Engineer: The target is a DUF2867 domain-containing protein from Phyllobacteriaceae.

Target sequence: MTVSVDTVPVRLPDPALEGADWADAYTAETARPFDTARLAAEAMVRAFPAWTKPLLLLRNLVVLPLGLKGANRLPRRDMVGIFPVVSETPARFVGGFDDRHLDFRVIVDLSPAGPERQRIKLTTMIRRHNIAGRVYLAAVMPFHRAIIRSALKRLMASA

Starting binder sequence: SEEALIEAAAKAIEIFQQLMYEGIEEERKNVGDDEEDQEEIDELYNLGLSLFSEVISTYLKAAIKALQ

Backbone model:
């Protein structure tokens, strides 16, 4: 089974994050449809590659002096992995939070891709508030891209 | 002591390097033989190690200065 992960354009503005000034999106098809977008988001988080774990340590060391909040500072919220849930429908999951340096959203959309096939689109939207937010995003962008591509490939291959 | 701080920083970098190496080598197997994906993996490994080393060095310098 061939797994293909493609980049797709994102049109701004979008209601998921008004004022977003950066976005990307990736799409892939699966032969094992998810019942809901939340279930797809949960599976994506479980498919994150092992090398994300040391990178979370690096992130925590970097964000500590900048005053950025991590997901571990938001107990008692509905969470998918490190992402607080913002809204969900069967076909769309939106997670994320706002911070003084940047706001972000992670969006998972499900759509039909043919008989017993489903298209999954993962969109990241970010509003950068200041130069620190812009620098942070630039530093994490190559890791973000690689993490999402790897996770989607793993998720689609397990069908 | 300053010597203890330097040794701890070196150990932290060594541990991070090993964890990244193990995870990156697993990722090489998962992406197959696509040359662009393999080159991207190499770049991510080097970038991650460089960033971690610089962050640890910054913390080490601050910690040594606090001892003075």
């Amino acid at each position: 089974m061939t797994v293909s992960v493609d980049t797709v354009p994102v049109r701004l503005p979008d209601p998921a994050l008004e004022g977003a000034d950066w976005a990307d999106a990736y799409t892939a098809e699966t032969a094992r449809p998810f019942d809901t977008a939340r279930l797809a988001a949960e599976a994506m988080v479980r498919a994150f590659p092992a090398w994300t774990k040391p990178l979370l340590l690096l992130r925590n060391l970097v964000v500590l002096p900048l005053g950025l909040k991590g997901a571990n500072r938001l107990p008692r919220r509905d969470m998918v992995g490190i992402f607080p849930v913002v809204s969900e429908t069967p076909a769309r999951f939106v997670g994320g939070f706002d911070d003084r340096h940047l706001d972000f959203r992670v969006i998972v959309d499900l759509s039909p891709a043919g008989p017993e096939r489903q298209r999954i689109k993962l969109t990241t939207m970010i509003r950068r508030h200041n130069i620190a937010g812009r620098v942070y995003l630039a530093a994490v962008m190559p890791f973000h891209r690689a993490i999402i591509r790897s996770a989607l490939k793993r998720l689609m291959a397990s069908a | 002591s300053e010597e203890a701080l330097i040794e701890a920083a070196a150990k932290a970098i060594e541990i991070f390097q090993q964890l990244m190496y193990e995870g990156i080598e697993e990722e090489r197997k998962n992406v197959g033989d696509d040359e662009e994906d393999q080159e991207e993996i190499d770049e991510l490994y080097n970038l991650g190690l460089s960033l971690f080393s610089e962050v640890i060095s910054t913390y080490l310098k601050a910690a040594i200065k606090a001892l003075q």

Analyst: All structures and effects on binding described here are computed predictions, not laboratory measurements.

Engineer: The first variant is V55Y, in the binder's second helix, where valine rests against target L58. What happens?

Analyst: It is predicted to bind more weakly than the starting design. No reliable bound arrangement emerges, so its contacts are unknown. Tyrosine may be too bulky for the space beside that leucine.

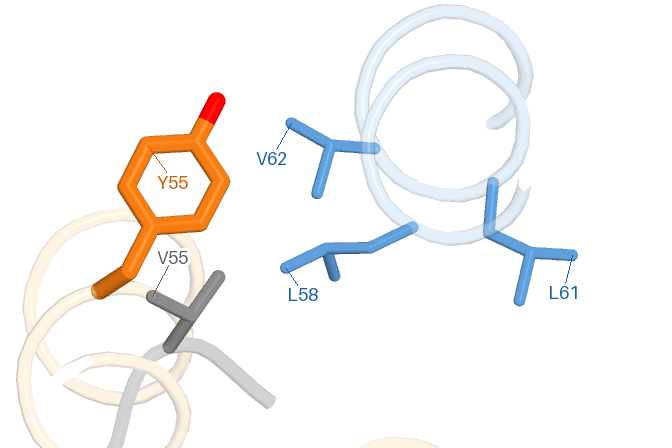
V55Y near target L58, L61 and V62, with the old side chain in gray, the new one in orange and target residues in blue. Throughout, dashed lines are the polar contacts of just the one model drawn; the text follows the consensus of the predictions, so the two can differ.

Engineer: In the same helix, binder D37 forms salt bridges with target R149 and K153. What about D37L?

Analyst: The edit is predicted to be deleterious, and the binder's placement becomes uncertain. Leucine cannot pair with those positive charges, which probably accounts for the loss.

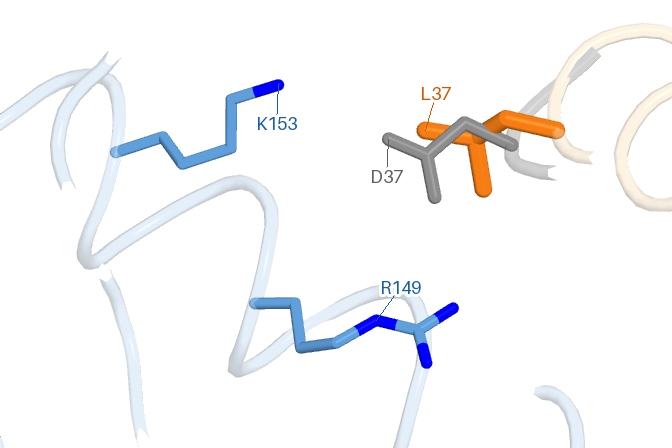
D37L with target R149 and K153.

Engineer: Binder G48, midway along that helix, only grazes target L58 and F143. How does G48N fare?

Analyst: Weaker binding is predicted, with no dependable pose. Asparagine may be too large here, or its polar amide may lack partners among these hydrophobic residues.

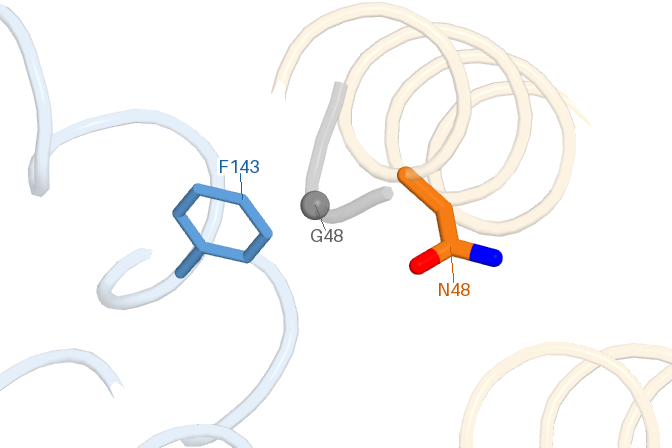
G48N beside target F143, with the variant laid onto the starting design's pose.

Engineer: The binder's first helix also has a glycine, in marginal contact with target W51. What does G23L do?

Analyst: This variant is predicted to bind more weakly, and it cannot be placed with confidence. Leucine generally suits a helix better than glycine, but here it may take up room the tryptophan needs.

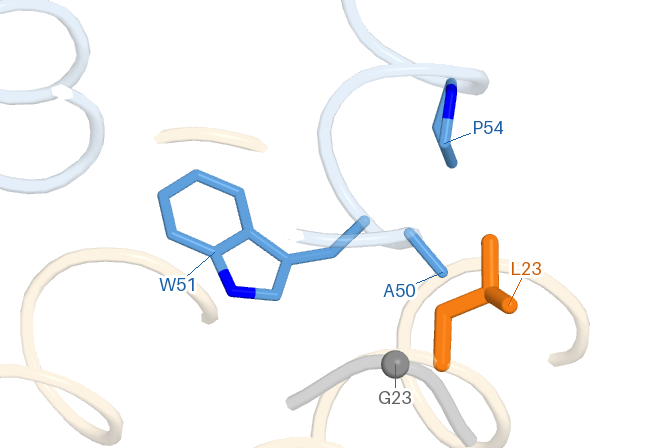
G23L near target A50, W51 and P54.

Engineer: A turn away, binder M20 lies against target P54 and L55. And M20R?

Analyst: It is predicted to be deleterious, leaving the complex poorly defined. Arginine probably brings a charge into a nonpolar contact. The starting sequence remains the working design.

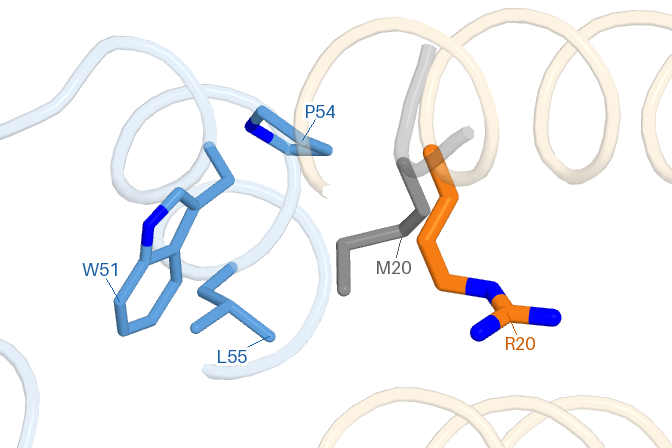
M20R superimposed on the starting design's pose, with target W51, P54 and L55.

Engineer: Back at binder G48, which skims target L58 and F143, what comes of G48S?

Analyst: It is predicted to bind more tightly and becomes the working design. Serine packs against target F143, while target W51 gains a contact with binder M20 and loses one with binder L44. Given the asparagine result, the space seems to accept only a small addition.

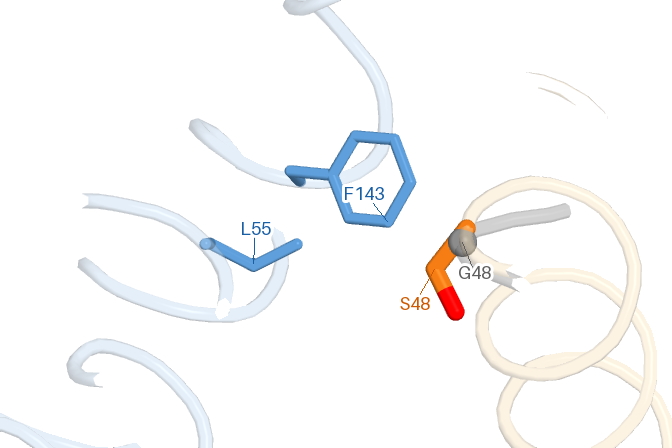
G48S with target L55 and F143.

Engineer: With S48 in place, binder E27 in the first helix touches target W51 and hydrogen-bonds to target S150. How does E27M compare?

Analyst: The prediction is much weaker binding, without a trustworthy pose. Methionine could plausibly still cover the tryptophan, but it is a poor substitute for glutamate as a hydrogen-bond acceptor.

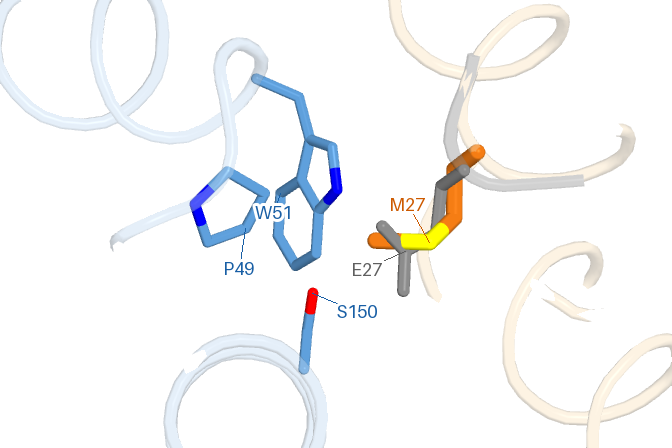
E27M overlaid on the working design's pose, near target P49, W51 and S150.

Engineer: Binder L44, in the second helix, sits against target P142, F143 and A146. What is the effect of L44Y?

Analyst: It is predicted to be strongly deleterious. The new contacts cannot be assigned reliably, but a long aromatic side chain with a polar tip may fit this hydrophobic patch poorly.

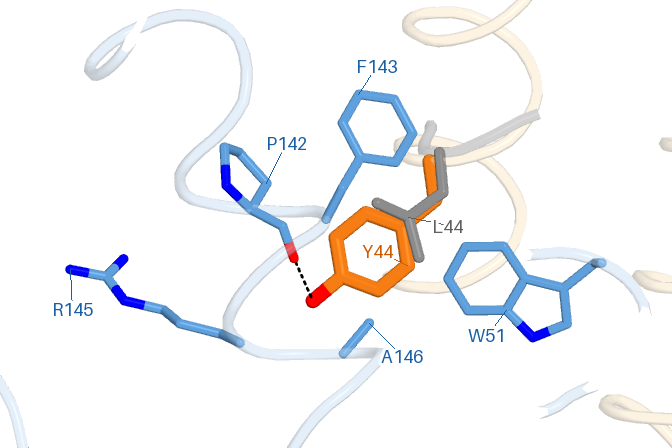
L44Y among target W51, P142, F143, R145 and A146.

Engineer: In the working design, binder M20 reaches target W51 as well as P54 and L55. What does M20R do in this setting?

Analyst: The variant is predicted to bind far more weakly, with no convincing placement. Both arginine results suggest that this surface needs an uncharged, greasy partner.

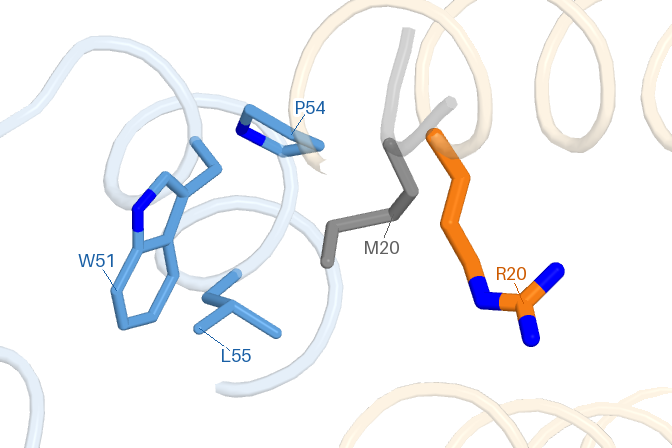
M20R laid onto the working design's pose, with target W51, P54 and L55.

Engineer: Binder F16, in the first helix, covers target P54 and L58. What about F16N?

Analyst: Binding is predicted to be much weaker, and the docking is uncertain. Small, polar asparagine probably cannot replace the broad nonpolar face of the ring.

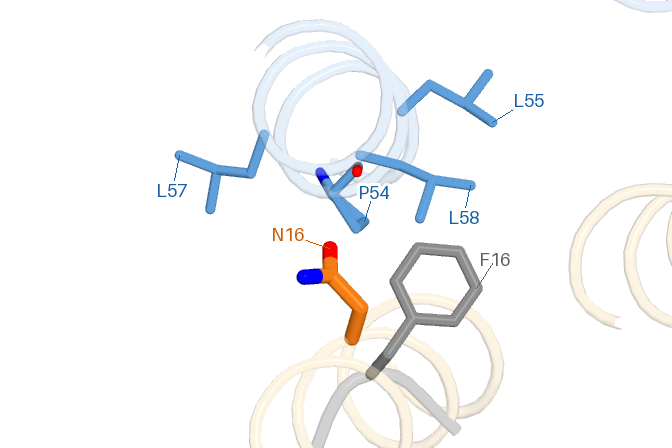
F16N near target P54, L55, L57 and L58.

Engineer: In the second helix, binder E40 makes salt bridges with target R145 and R149. How does E40Q turn out?

Analyst: It is predicted to be roughly neutral and is not carried forward. Glutamine holds no persistent contact with the target, while binder N30 gains packing against target R154. The salt bridges may be dispensable here, or the new contact may offset their loss.

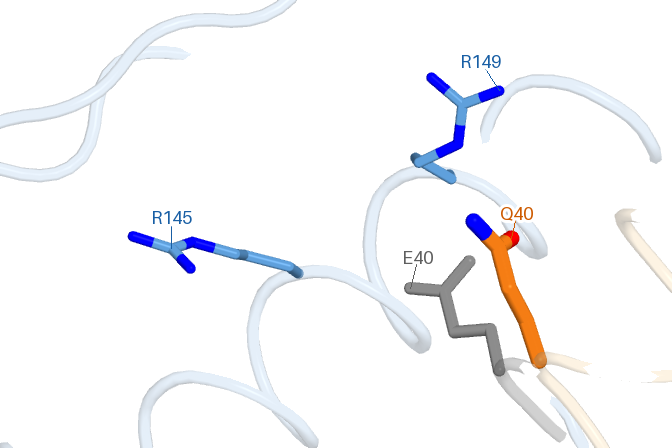
E40Q with target R145 and R149.

Engineer: What if binder F16, lying over target P54 and L58, takes the edit F16V?

Analyst: That is predicted to be strongly deleterious, with no well-defined complex. Valine is nonpolar yet fares poorly, as asparagine does, so the position appears to need phenylalanine's reach or shape.

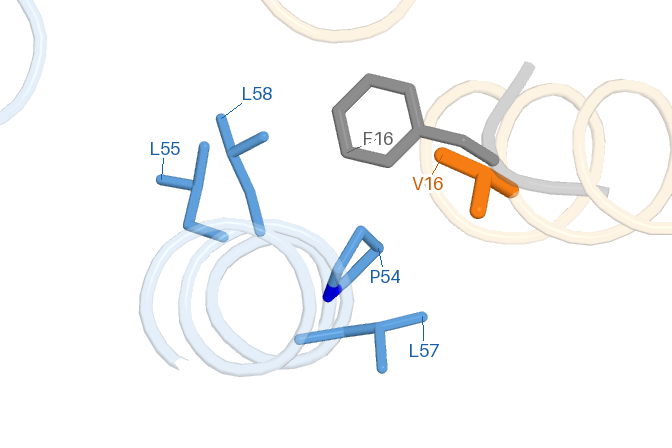
F16V beside target P54, L55, L57 and L58.

Engineer: Binder N30, near the end of the first helix, just brushes target R154. What happens with N30F?

Analyst: This variant is predicted to bind far more tightly, making G48S/N30F the working design. The ring packs against target K153 and R154, probably using the hydrocarbon stretches beneath their charged tips. Elsewhere, binder E26 gains a salt bridge to target R154, binder E27 a hydrogen bond to target W51, and binder D37 a salt bridge to target R149. The ring may steady this whole end of the interface.

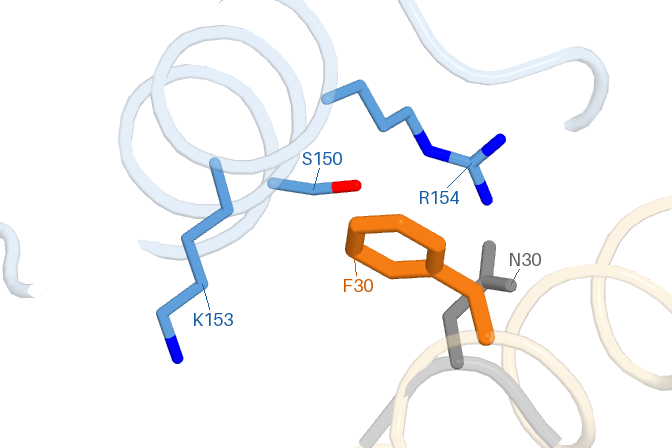
N30F with target S150, K153 and R154.

Engineer: Binder L44 now contacts target P142 and F143. How does L44I compare?

Analyst: It is predicted to be beneficial and joins the working design. Isoleucine meets target W51, F143 and A146. Binder F30 also reaches target A157, binder E40 touches target A146, and binder L47 picks up target P142. Since leucine and isoleucine are the same size, the gain likely comes from shape, with branching nearer the backbone fitting better.

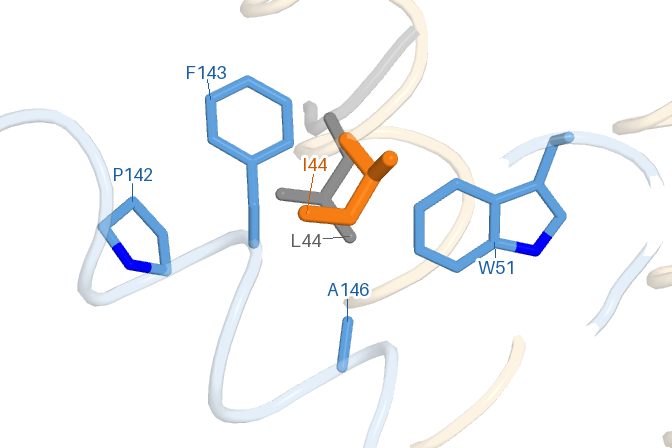
L44I among target W51, P142, F143 and A146.

Engineer: Further along the second helix, binder I56 has only glancing contact with target L61. And I56F?

Analyst: It is predicted to bind more weakly, so isoleucine stays. The phenylalanine finds no lasting target contact. Binder V55 and Y59 gain contacts with target V62 and P65 respectively, but binder F52 loses its packing against target L57 and L61. The added ring may disturb that neighbor, at a cost the gains do not repay.

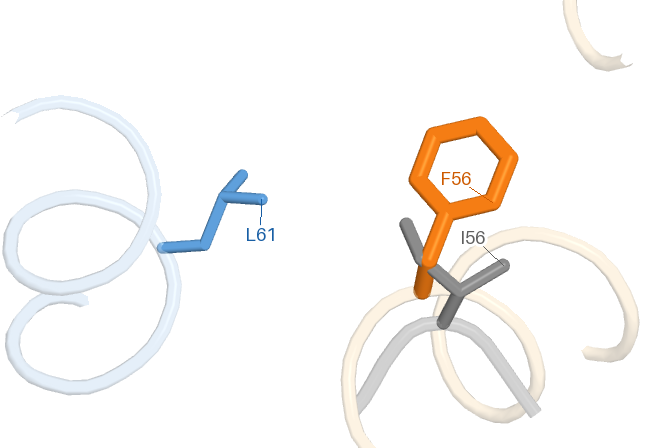
I56F beside target L61.

Engineer: Binder I44 nestles against target W51, F143 and A146. What does I44Y do?

Analyst: Much weaker binding is predicted. Tyrosine touches the same target residues, while binder E40 loses its salt bridge to target R145 and its packing on target A146. Those changes hardly explain so large a drop, especially as E40Q is predicted to be about neutral in an earlier background. As with L44Y, poor accommodation of the ring or its hydroxyl is plausible.

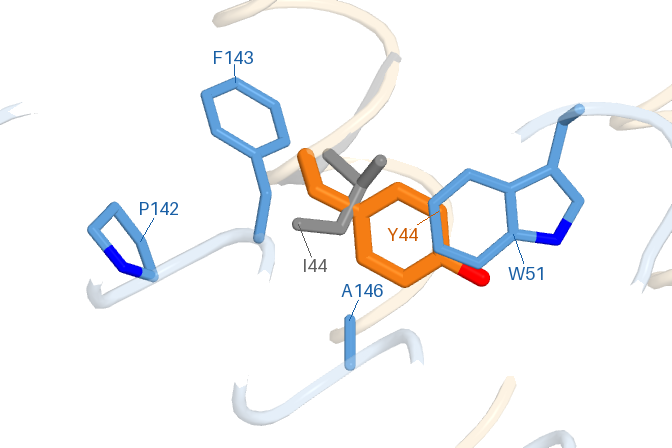
I44Y with target W51, P142, F143 and A146.

Engineer: Which design ranks best overall?

Analyst: The G48S/N30F/L44I variant, which is predicted to bind far more tightly than the starting design and has a confidently modelled interface.

Its sequence: SEEALIEAAAKAIEIFQQLMYEGIEEERKFVGDDEEDQEEIDEIYNLSLSLFSEVISTYLKAAIKALQ

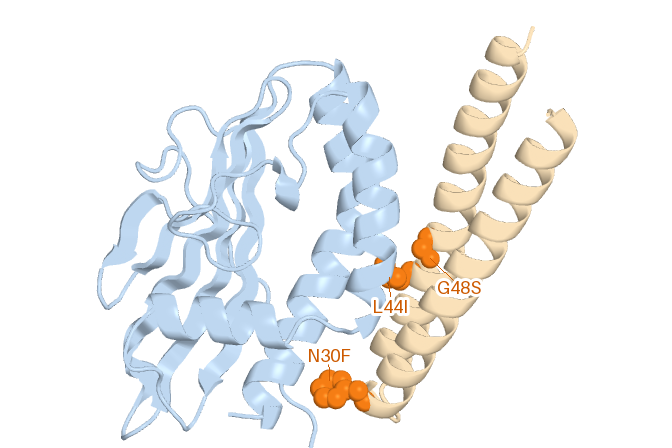
The whole final complex, with the target in pale blue, the binder in pale orange and the side chains from G48S/N30F/L44I as orange spheres.

Engineer: What does this target want from a binder?

Analyst: The predictions favor well-fitted nonpolar side chains over the target's hydrophobic surface. Binder position 16 does best with a large ring against target P54 and L58, and position 20 with methionine against target W51, P54 and L55. At binder position 44, isoleucine is preferred to leucine against target W51, F143 and A146. Small residues suit the close approaches, with glycine at binder position 23 and serine at 48. Binder L19, I24, L47, L51, F52 and Y59 add packing, though no variant tests them directly.

Along the target's basic stretch, the predictions favor acidic binder residues, D37 facing target R149 and K153 and E27 facing target S150 and R154, together with an aromatic ring at binder position 30 across target K153 and R154. The charge on binder E40 appears to matter less.

On the binder, they disfavor tyrosine at 44 or 55, phenylalanine at 56, leucine at 23, asparagine at 48, arginine at 20, smaller side chains at 16, and nonpolar replacements for the acids at 27 and 37.